Mutations in an antibody Fv against a corrinoid adenosyltransferase

The site on this corrinoid adenosyltransferase, from the Microgenomates group, posed a problem of mixed chemistry. Its helices and adjoining loop placed acidic, basic and hydrophobic side chains close together, so a charge that suited one neighbor could repel the next. None of these antibodies was made or assayed, and all structures and binding effects are predictions.

Target sequence: MSIYTKTGDKGMTSIFGGKRVPKSAIQIEAIGAVDEASSFLGFALGAEVDKTTRKRLSDIQHDLYQLMGYLAGVKLQDKELMARVSFLEKEIDCMEKALPKLTRFILPQGSEASVRLHLARVAVRRAERQVVHFLKNSQEKLAGSATILQYLNRLSDYLFVLARTFNRGEKIT

Starting Fv: VH: EVQLVESGGGLVQPGKSLKLSCEASGFIISLYFMHWVRQAPGRGLESVAYIIKRSGGTKYADAVKGRFTVSRDNAKNLLFLQMNILKSEDTAMYYCARGEDFLQYWGQGTMVTVSS VL: DIQMTQSPSSLPASLGDRVTINCQASQDTNADFNWYQQKPGKAPKLLIYYDNILLDGVPSRFSGSGSGRDSSFTISSLESEDIGSYYCQQHYRGTITFGPGTKLEIK

The predicted pose of the binder on its target:
């Protein structure tokens, strides 16, 4: 099912509780950026990754689908989203304990899985900026906006660290 | 719940040193920009120093460069401010804060008084 | 680096008044403005970030704007719990700068 075939060409509206709400080009761009980030995660799933990683990336795609709903005006379940933020933080901490400490920047190069995860990471960072742009230009105040931004920020960190776990012999700058 | 608790303030003579601590709970400190912000009695807010997420790069206000050092202990979830060569103008309430472009979470502060 | 000014520095006002506090950066930074409230004896509290976005739990009587070097902060109808000091702030090229503050008092 594609949310964007309903929103792309007609000055899109969505229904919340049986009511239509107006959409702006800026709102559509923000939703589209989140959708693009999810598509890059799908691209990463096309690489050879372990079963646990596949589950986690799929769960993150469901989070991003939920986020697109929140950006479109669906009521935010703030407690659920905060639980997802906490999950990402715990996963980052766990993975970093098993990785060498970084004292310098690394180049986003390496295995096919690693480079695809880096593409998803950059798409998430762009999505974060587009969400800020939408929030600044929206006449409608979106509850939980700080939590949405926190999730996207943590997700980009998660993808960075995850990409490292698939990259033997990192290139240091 | 996100909480920040500062400690280590007190009365200290000019030229001496003091180390402030901030205990963070409800989040992993290394994943966030962390700040020290001070407020002299009856005065406004002044950014003192911060440490960036993950890599730990630091930034300092001109008034404290070379005298103050911000650091963290990721294992203990602690932020520190080492204050050397203290001056009377360093007298202030010192707040620990979390944020990047804006500071959403603040501690209640610890008072530092520099007086002979 | 930039310097920030706020006007007025002290603002006596009556309950129910519309209150506006202005903030100006010393140069056009193209950076957003954030606004904080500090009640007497308490730590600062973020109210508005990125010029005009209200943090959850902040009453709708608060609003903000930002354009170029300038930002304004407005309380549409002053309530007694709004007494305190208000600070603008920017993050520009790695530097966090606060305005000098505006003390809001009930007259």
């Amino acid at each position: 099912m594609s949310i964007y075939t309903k929103t792309g060409d007609k000055g899109m509206t969505s229904i919340f509780g049986g009511k239509r709400v107006p959409k702006s080009a800026i709102q559509i761009e923000a939703i589209g950026a989140v959708d693009e980030a999810s598509s890059f995660l799908g691209f990463a799933l096309g690489a050879e990754v372990d079963k646990t990683t596949r589950k986690r990336l799929s769960d993150i795609q469901h989070d991003l689908y939920q986020l697109m709903g929140y950006l479109a005006g669906v009521k935010l379940q703030d407690k659920e989203l905060m639980a997802r933020v906490s999950f990402l933080e715990k996963e980052i901490d766990c993975m970093e304990k098993a990785l060498p400490k970084l004292t310098r920047f690394i180049l986003p190069q390496g295995s096919e899985a690693s480079v695809r995860l880096h593409l998803a990471r950059v798409a998430v960072r762009r999505a974060e900026r587009q969400v800020v742009h939408f929030l600044k230009n929206s006449q409608e105040k979106l509850a939980g906006s700080a939590t949405i931004l926190q999730y996207l920020n943590r997700l980009s960190d998660y993808l960075f660290v995850l990409a490292r776990t698939f990259n033997r012999g990192e290139k240091i700058t | 719940e996100v909480q920040l608790v500062e400690s280590g303030g007190g009365l200290v003579q000019p030229g001496k040193s003091l180390k402030l601590s901030c205990e963070a709970s409800g989040f992993i400190i290394s994943l966030y920009f962390m700040h020290w912000v001070r407020q002299a009695p009856g005065r406004g807010l002044e950014s003192v120093a911060y440490i960036i997420k993950r890599s730990g790069g630091t930034k300092y206000a001109d008034a404290v460069k070379g005298r103050f050092t911000v650091s963290r202990d990721n294992a203990k979830n602690l932020l520190f401010l080492q204050m050397n060569i203290l001056k009377s103008e360093d007298t202030a309430m010192y707040y620990c804060a979390r944020g990047e472009d804006f500071l959403q979470y603040w501690g209640q502060g610890t008072m530092v008084t520099v007086s002979s | 680096d930039i310097q920030m000014t706020q006007s007025p520095s002290s603002l006596p006002a009556s309950l129910g008044d519309r209150v506006t506090i202005n903030c100006q950066a010393s140069q056009d930074t193209n950076a957003d403005f954030n606004w904080y409230q500090q009640k007497p004896g308490k730590a600062p509290k973020l109210l508005i970030y990125y010029d005009n976005i209200l943090l959850d739990g902040v009453p709708s009587r608060f609003s903000g704007s930002g354009s170029g070097r300038d930002s304004s902060f407005t309380i549409s109808s002053l309530e007694s719990e709004d007494i305190g000091s208000y600070y603008c702030q920017q993050h520009y090229r790695g530097t966090i700068t606060f305005g000098p503050g505006t003390k809001l008092e009930i007259k």

Numbering is sequential along each chain. HC and LC mark the antibody's heavy and light chains, and residues without either label belong to the target.

The first mutant was HC K53L, in CDR-H2. The lysine formed a salt bridge with Asp157 and a hydrogen bond with Asn153, close to the like-charged Arg154. If this mutation were made, binding would probably be severely compromised. No reliable pose emerged, plausibly because leucine could supply neither polar interaction.

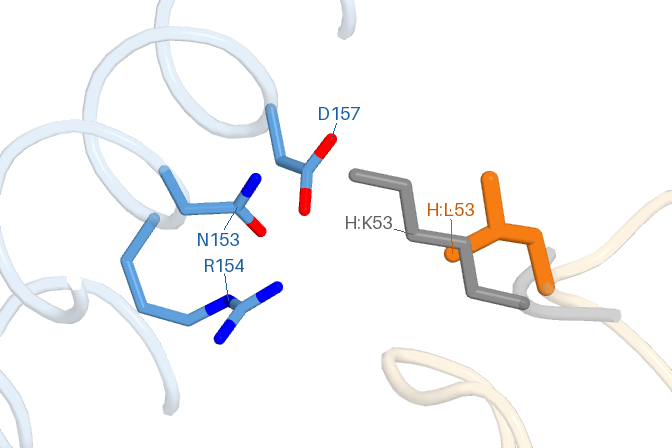
HC K53L laid onto the earlier design's pose near Asn153, Arg154 and Asp157, with the old side chain gray, the new one orange and target residues blue. Each close-up shows one of several predicted models, with close polar atoms joined by dashes; some don't hold up in repeat predictions, and the text doesn't count them.

HC I28V shortened a CDR-H1 side chain that rested against Glu89 and Asp93. In this model, the mutation appeared to leave the Fv no better or worse at binding. Valine only grazed those residues, suggesting that the extra packing counted for little. Isoleucine was retained.

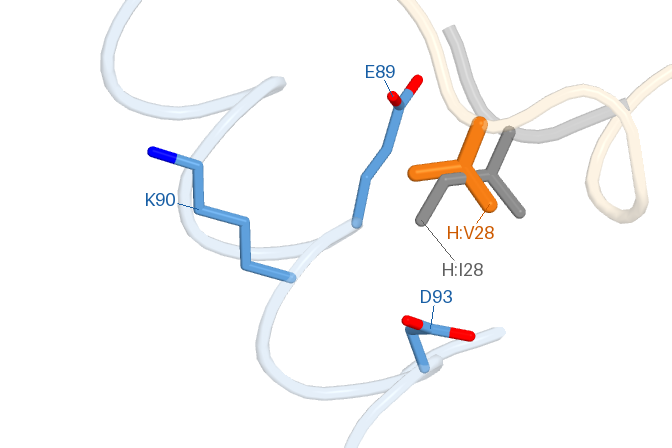
HC I28V beside Glu89, Lys90 and Asp93.

HC R54E reversed the charge of a CDR-H2 arginine that paired with Glu96 and lay against Phe160. Following this mutation, the complex was predicted to be far less stable. It had no dependable pose, most likely because repulsion between carboxylates had replaced a salt bridge.

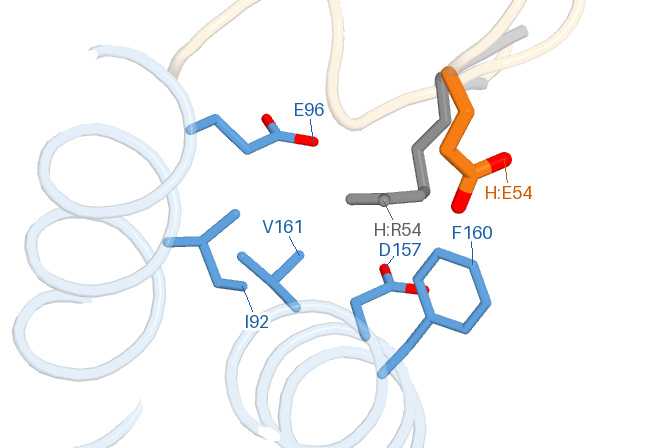
HC R54E laid onto the earlier design's pose near Ile92, Glu96, Asp157, Phe160 and Val161.

HC Y32S removed a CDR-H1 tyrosine that hydrogen-bonded to Glu89, Gln150 and Arg154 and packed against Glu89 and Arg154. The mutant's affinity probably stayed level with that of the best design so far. Serine just brushed Arg154, but HC Arg98 gained a salt bridge with Glu89, despite nearing Arg154, and LC Leu55 gained a backbone hydrogen bond to Lys141. These may have offset the loss. Tyrosine was kept.

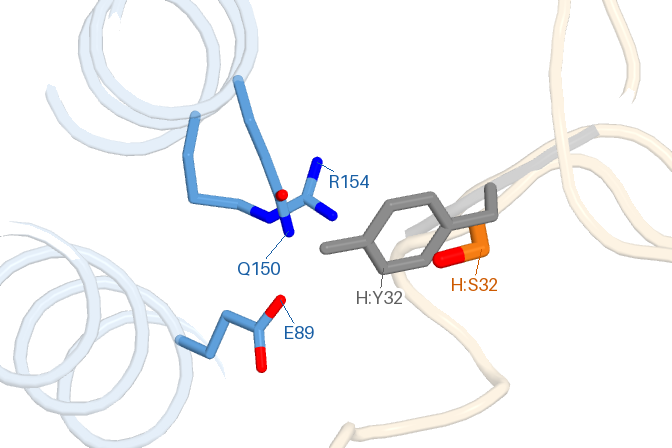
HC Y32S with Glu89, Gln150 and Arg154.

LC N52W replaced a CDR-L2 asparagine that lay against Lys136 and hydrogen-bonded to its backbone. With tryptophan there, binding would probably be badly weakened. The Fv found no convincing pose, perhaps because the bulky ring could not reproduce the small amide's bond to the backbone.

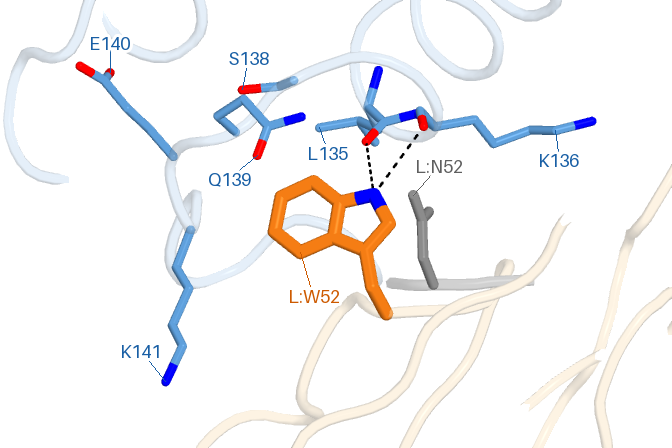
LC N52W among Leu135, Lys136, Ser138, Gln139, Glu140 and Lys141.

LC Y49L changed a framework tyrosine that hydrogen-bonded to Ser145. In the model, it appeared to leave the Fv much worse at binding. The pose became uncertain, and the missing hydroxyl, the missing ring or both could have been responsible.

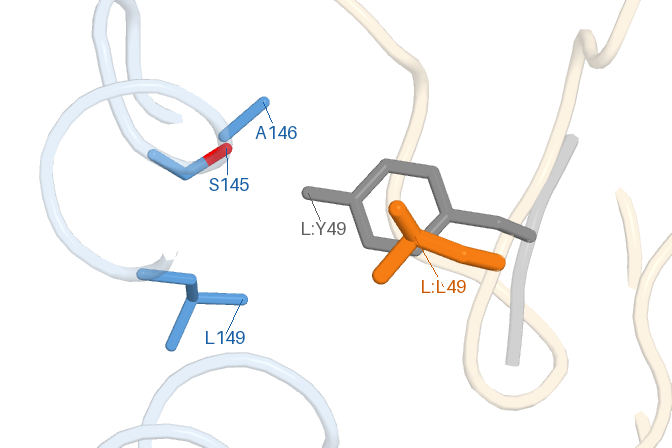
LC Y49L near Ser145, Ala146 and Leu149.

LC D32Q put a neutral amide in place of a CDR-L1 aspartate that formed a salt bridge with Lys136. The resulting complex was computed to be far less stable. No trustworthy pose remained, which suggested that a longer, uncharged side chain could not stand in for the carboxylate.

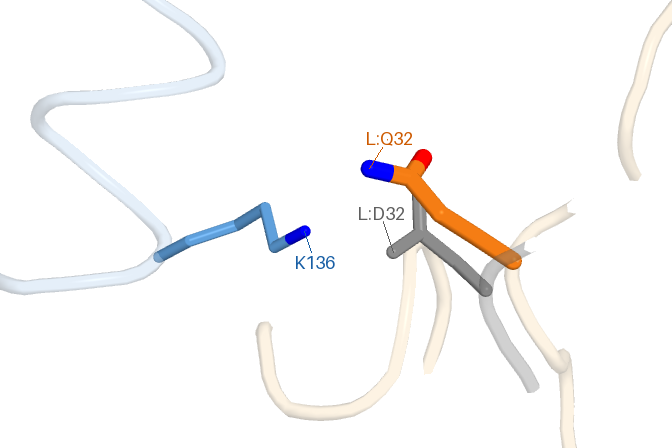
LC D32Q next to Lys136.

LC N52E placed an acid at the asparagine that bonded to the Lys136 backbone. This mutant's affinity probably sank far below that of the best design so far, still the starting Fv. Again the pose was unresolved. Glutamate, like tryptophan, was larger than asparagine and lacked its amide, so precise fit and hydrogen bonding seemed to matter more here than a charge complementary to the lysine.

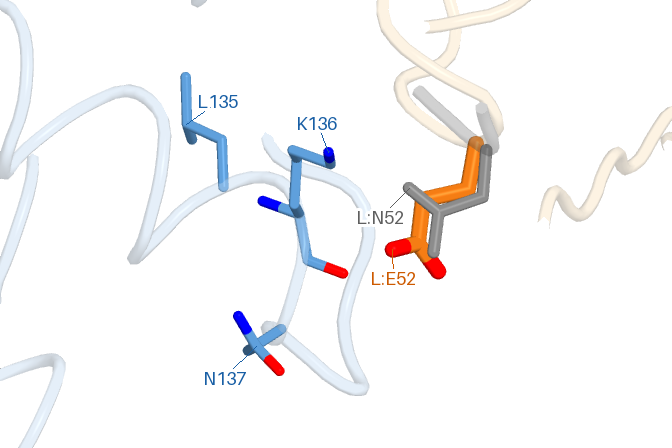
LC N52E with Leu135, Lys136 and Asn137.

HC S30R introduced a long, basic side chain at a CDR-H1 serine with no steady target contact. If it were made, binding would probably be improved. The arginine formed salt bridges with Asp93 and Glu96, and HC Ile28 picked up packing against Lys90. Reaching both acids from an unused position was the likely benefit, and this mutant became the best design so far.

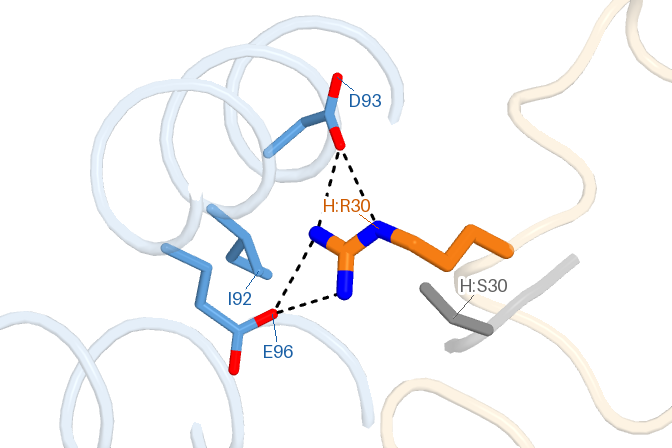
HC S30R beside Ile92, Asp93 and Glu96.

HC Y32E was tried on that background, where the tyrosine hydrogen-bonded to Glu89 and Gln150 and packed against Glu89 and Arg154. In this model, it appeared to leave the Fv worse at binding. Glutamate paired with Arg154 but sat close to Glu89. Also lost were a salt bridge from HC Arg54 to Asp157 and the packing of HC Ile28 on Lys90 and LC Tyr49 on Ala146. Since serine had been tolerated earlier, repulsion from Glu89 was a likelier cause than removal of the ring.

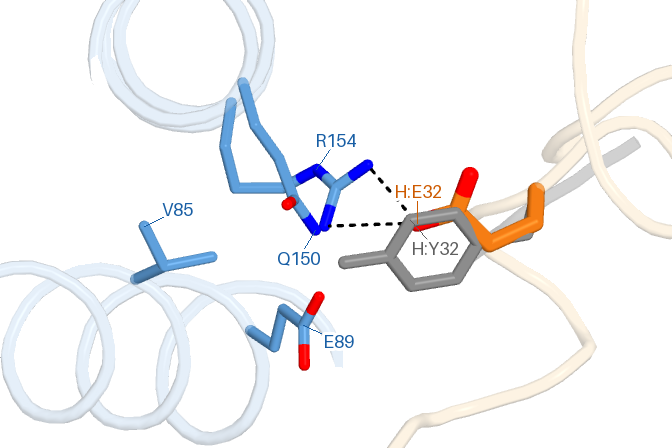
HC Y32E among Val85, Glu89, Gln150 and Arg154.

LC L54W enlarged a CDR-L2 leucine that packed against Lys141. Following this mutation, the complex was predicted to be more stable. Tryptophan kept that contact, and LC Tyr49 gained one with Leu149. The broad ring may have covered the lysine's aliphatic stem better. The mutation was carried forward alongside HC S30R.

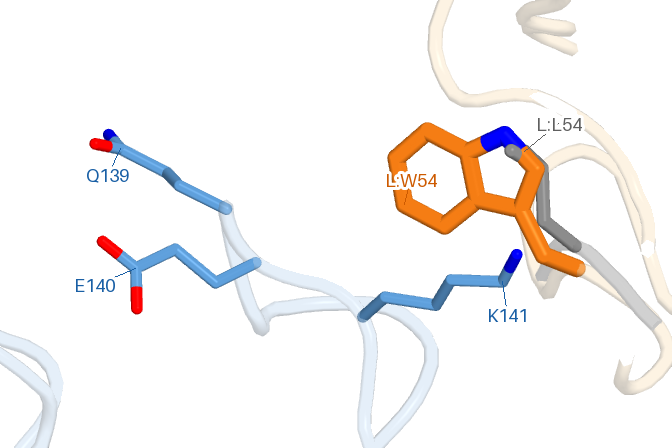
LC L54W near Gln139, Glu140 and Lys141.

LC D56M replaced a CDR-L2 aspartate that touched Ala143 and hydrogen-bonded to the Gly144 backbone, close to the like-charged Asp78. The mutant's affinity probably fell below that of the best design so far. Methionine packed against Asp78 and Gly144 without the hydrogen bond, while LC Val58 lost its backbone bond to Lys141 and HC Arg30 its packing on Glu96. Holding the target loop apparently mattered more than relieving the repulsion.

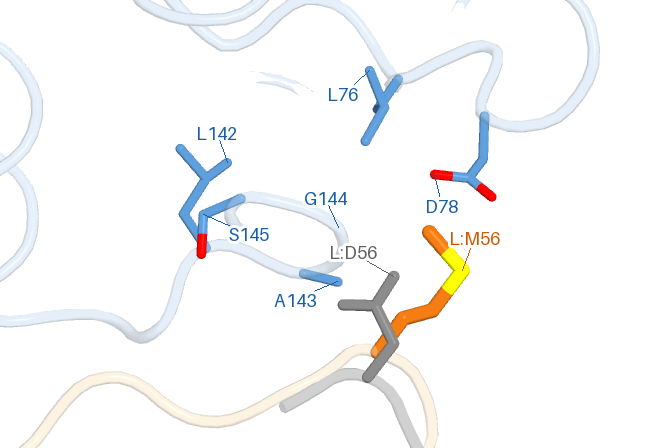
LC D56M with Leu76, Asp78, Leu142, Ala143, Gly144 and Ser145.

HC R30Q neutralized the arginine that bridged Asp93 and Glu96. If this mutation were made, binding would probably be compromised. Glutamine scarcely reached Glu96. Together with the original serine, it suggested that polarity was not enough without positive charge and length.

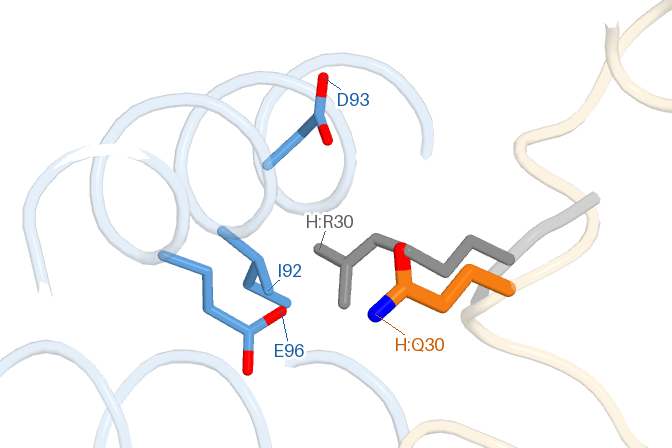
HC R30Q beside Ile92, Asp93 and Glu96.

LC T95S removed a methyl group from a CDR-L3 threonine with no lasting target contact. Modelled binding appeared no better or worse. Serine also stayed clear of the target, which probably explained the indifference, and threonine was retained.

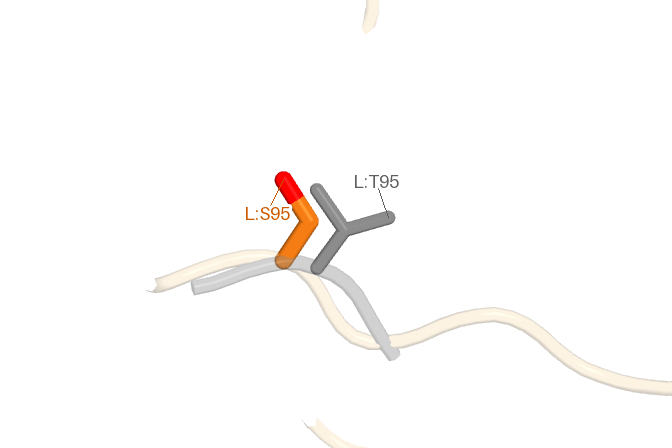
LC T95S, with no target residue close enough to be drawn.

HC L31I shifted the branch point of a CDR-H1 leucine that packed against Glu89 and Ile92 and made a backbone hydrogen bond to Arg154. The complex was then predicted to be more stable. Isoleucine packed against Ile92, Asp93 and Arg154, without the Glu89 contact or the hydrogen bond. Its shape may have fitted better, though the contacts alone did not explain the gain. This mutant became the best design so far.

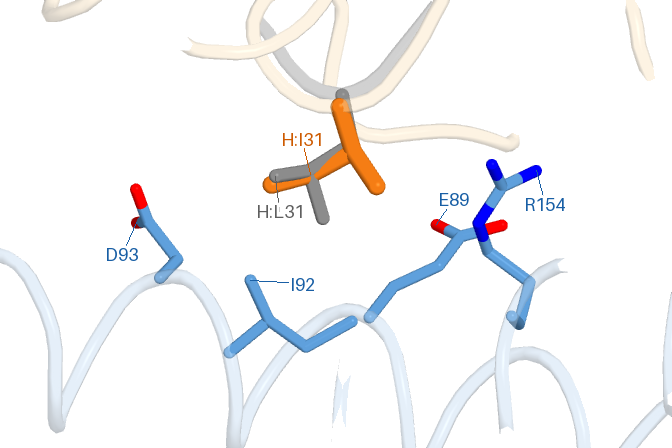
HC L31I among Glu89, Ile92, Asp93 and Arg154.

HC D101T removed the charge from a CDR-H3 aspartate that had no persistent target contact. The mutant's affinity probably remained level with that of the best design so far. Threonine made no steady contact either, so the position seemed peripheral, and the mutation was not kept.

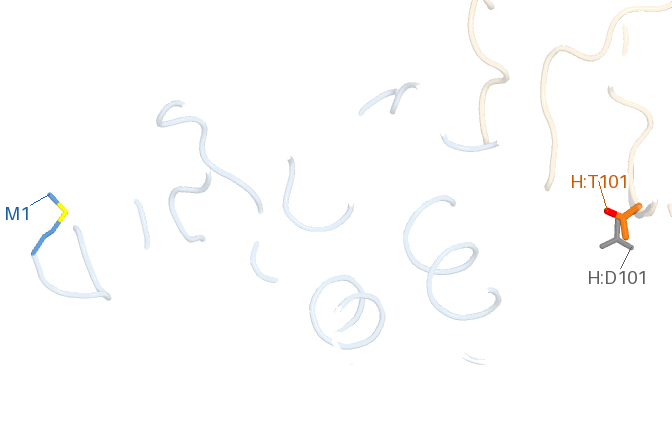
HC D101T with the target's Met1.

The best design overall combined HC S30R/L31I with LC L54W. It had a confidently modelled interface and was predicted to bind far better than the starting Fv.

Final Fv: VH: EVQLVESGGGLVQPGKSLKLSCEASGFIIRIYFMHWVRQAPGRGLESVAYIIKRSGGTKYADAVKGRFTVSRDNAKNLLFLQMNILKSEDTAMYYCARGEDFLQYWGQGTMVTVSS VL: DIQMTQSPSSLPASLGDRVTINCQASQDTNADFNWYQQKPGKAPKLLIYYDNIWLDGVPSRFSGSGSGRDSSFTISSLESEDIGSYYCQQHYRGTITFGPGTKLEIK

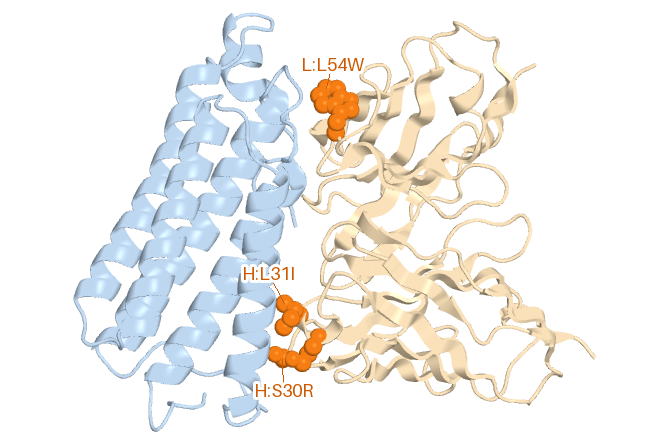
The whole final complex, with the target pale blue, the Fv pale orange and side chains that differ from the start as orange spheres.

On the heavy chain, the predictions favored long, basic side chains facing the target's acids: HC Arg30 against Asp93 and Glu96, HC Lys53 against Asp157, and HC Arg54 against Glu96 and Asp157. Beside them, the beta-branched HC Ile31 was preferred over leucine next to Ile92. On the light chain, they favored the LC Asp32 carboxylate at Lys136, the compact LC Asn52 amide at that lysine's backbone, and LC Asp56 at the Gly144 backbone. Aromatic residues suited LC position 49, with tyrosine at Ser145 and Leu149, and LC position 54, with tryptophan on Lys141.

The predictions argued against neutralizing or reversing those charges, enlarging LC Asn52, trading the hydrogen bonds of LC Tyr49 or LC Asp56 for aliphatic packing, and placing an acid at HC position 32 beside Glu89. Smaller neutral residues at HC positions 28 and 32, and the mutations tried in the two CDR3 loops, made little difference to predicted binding.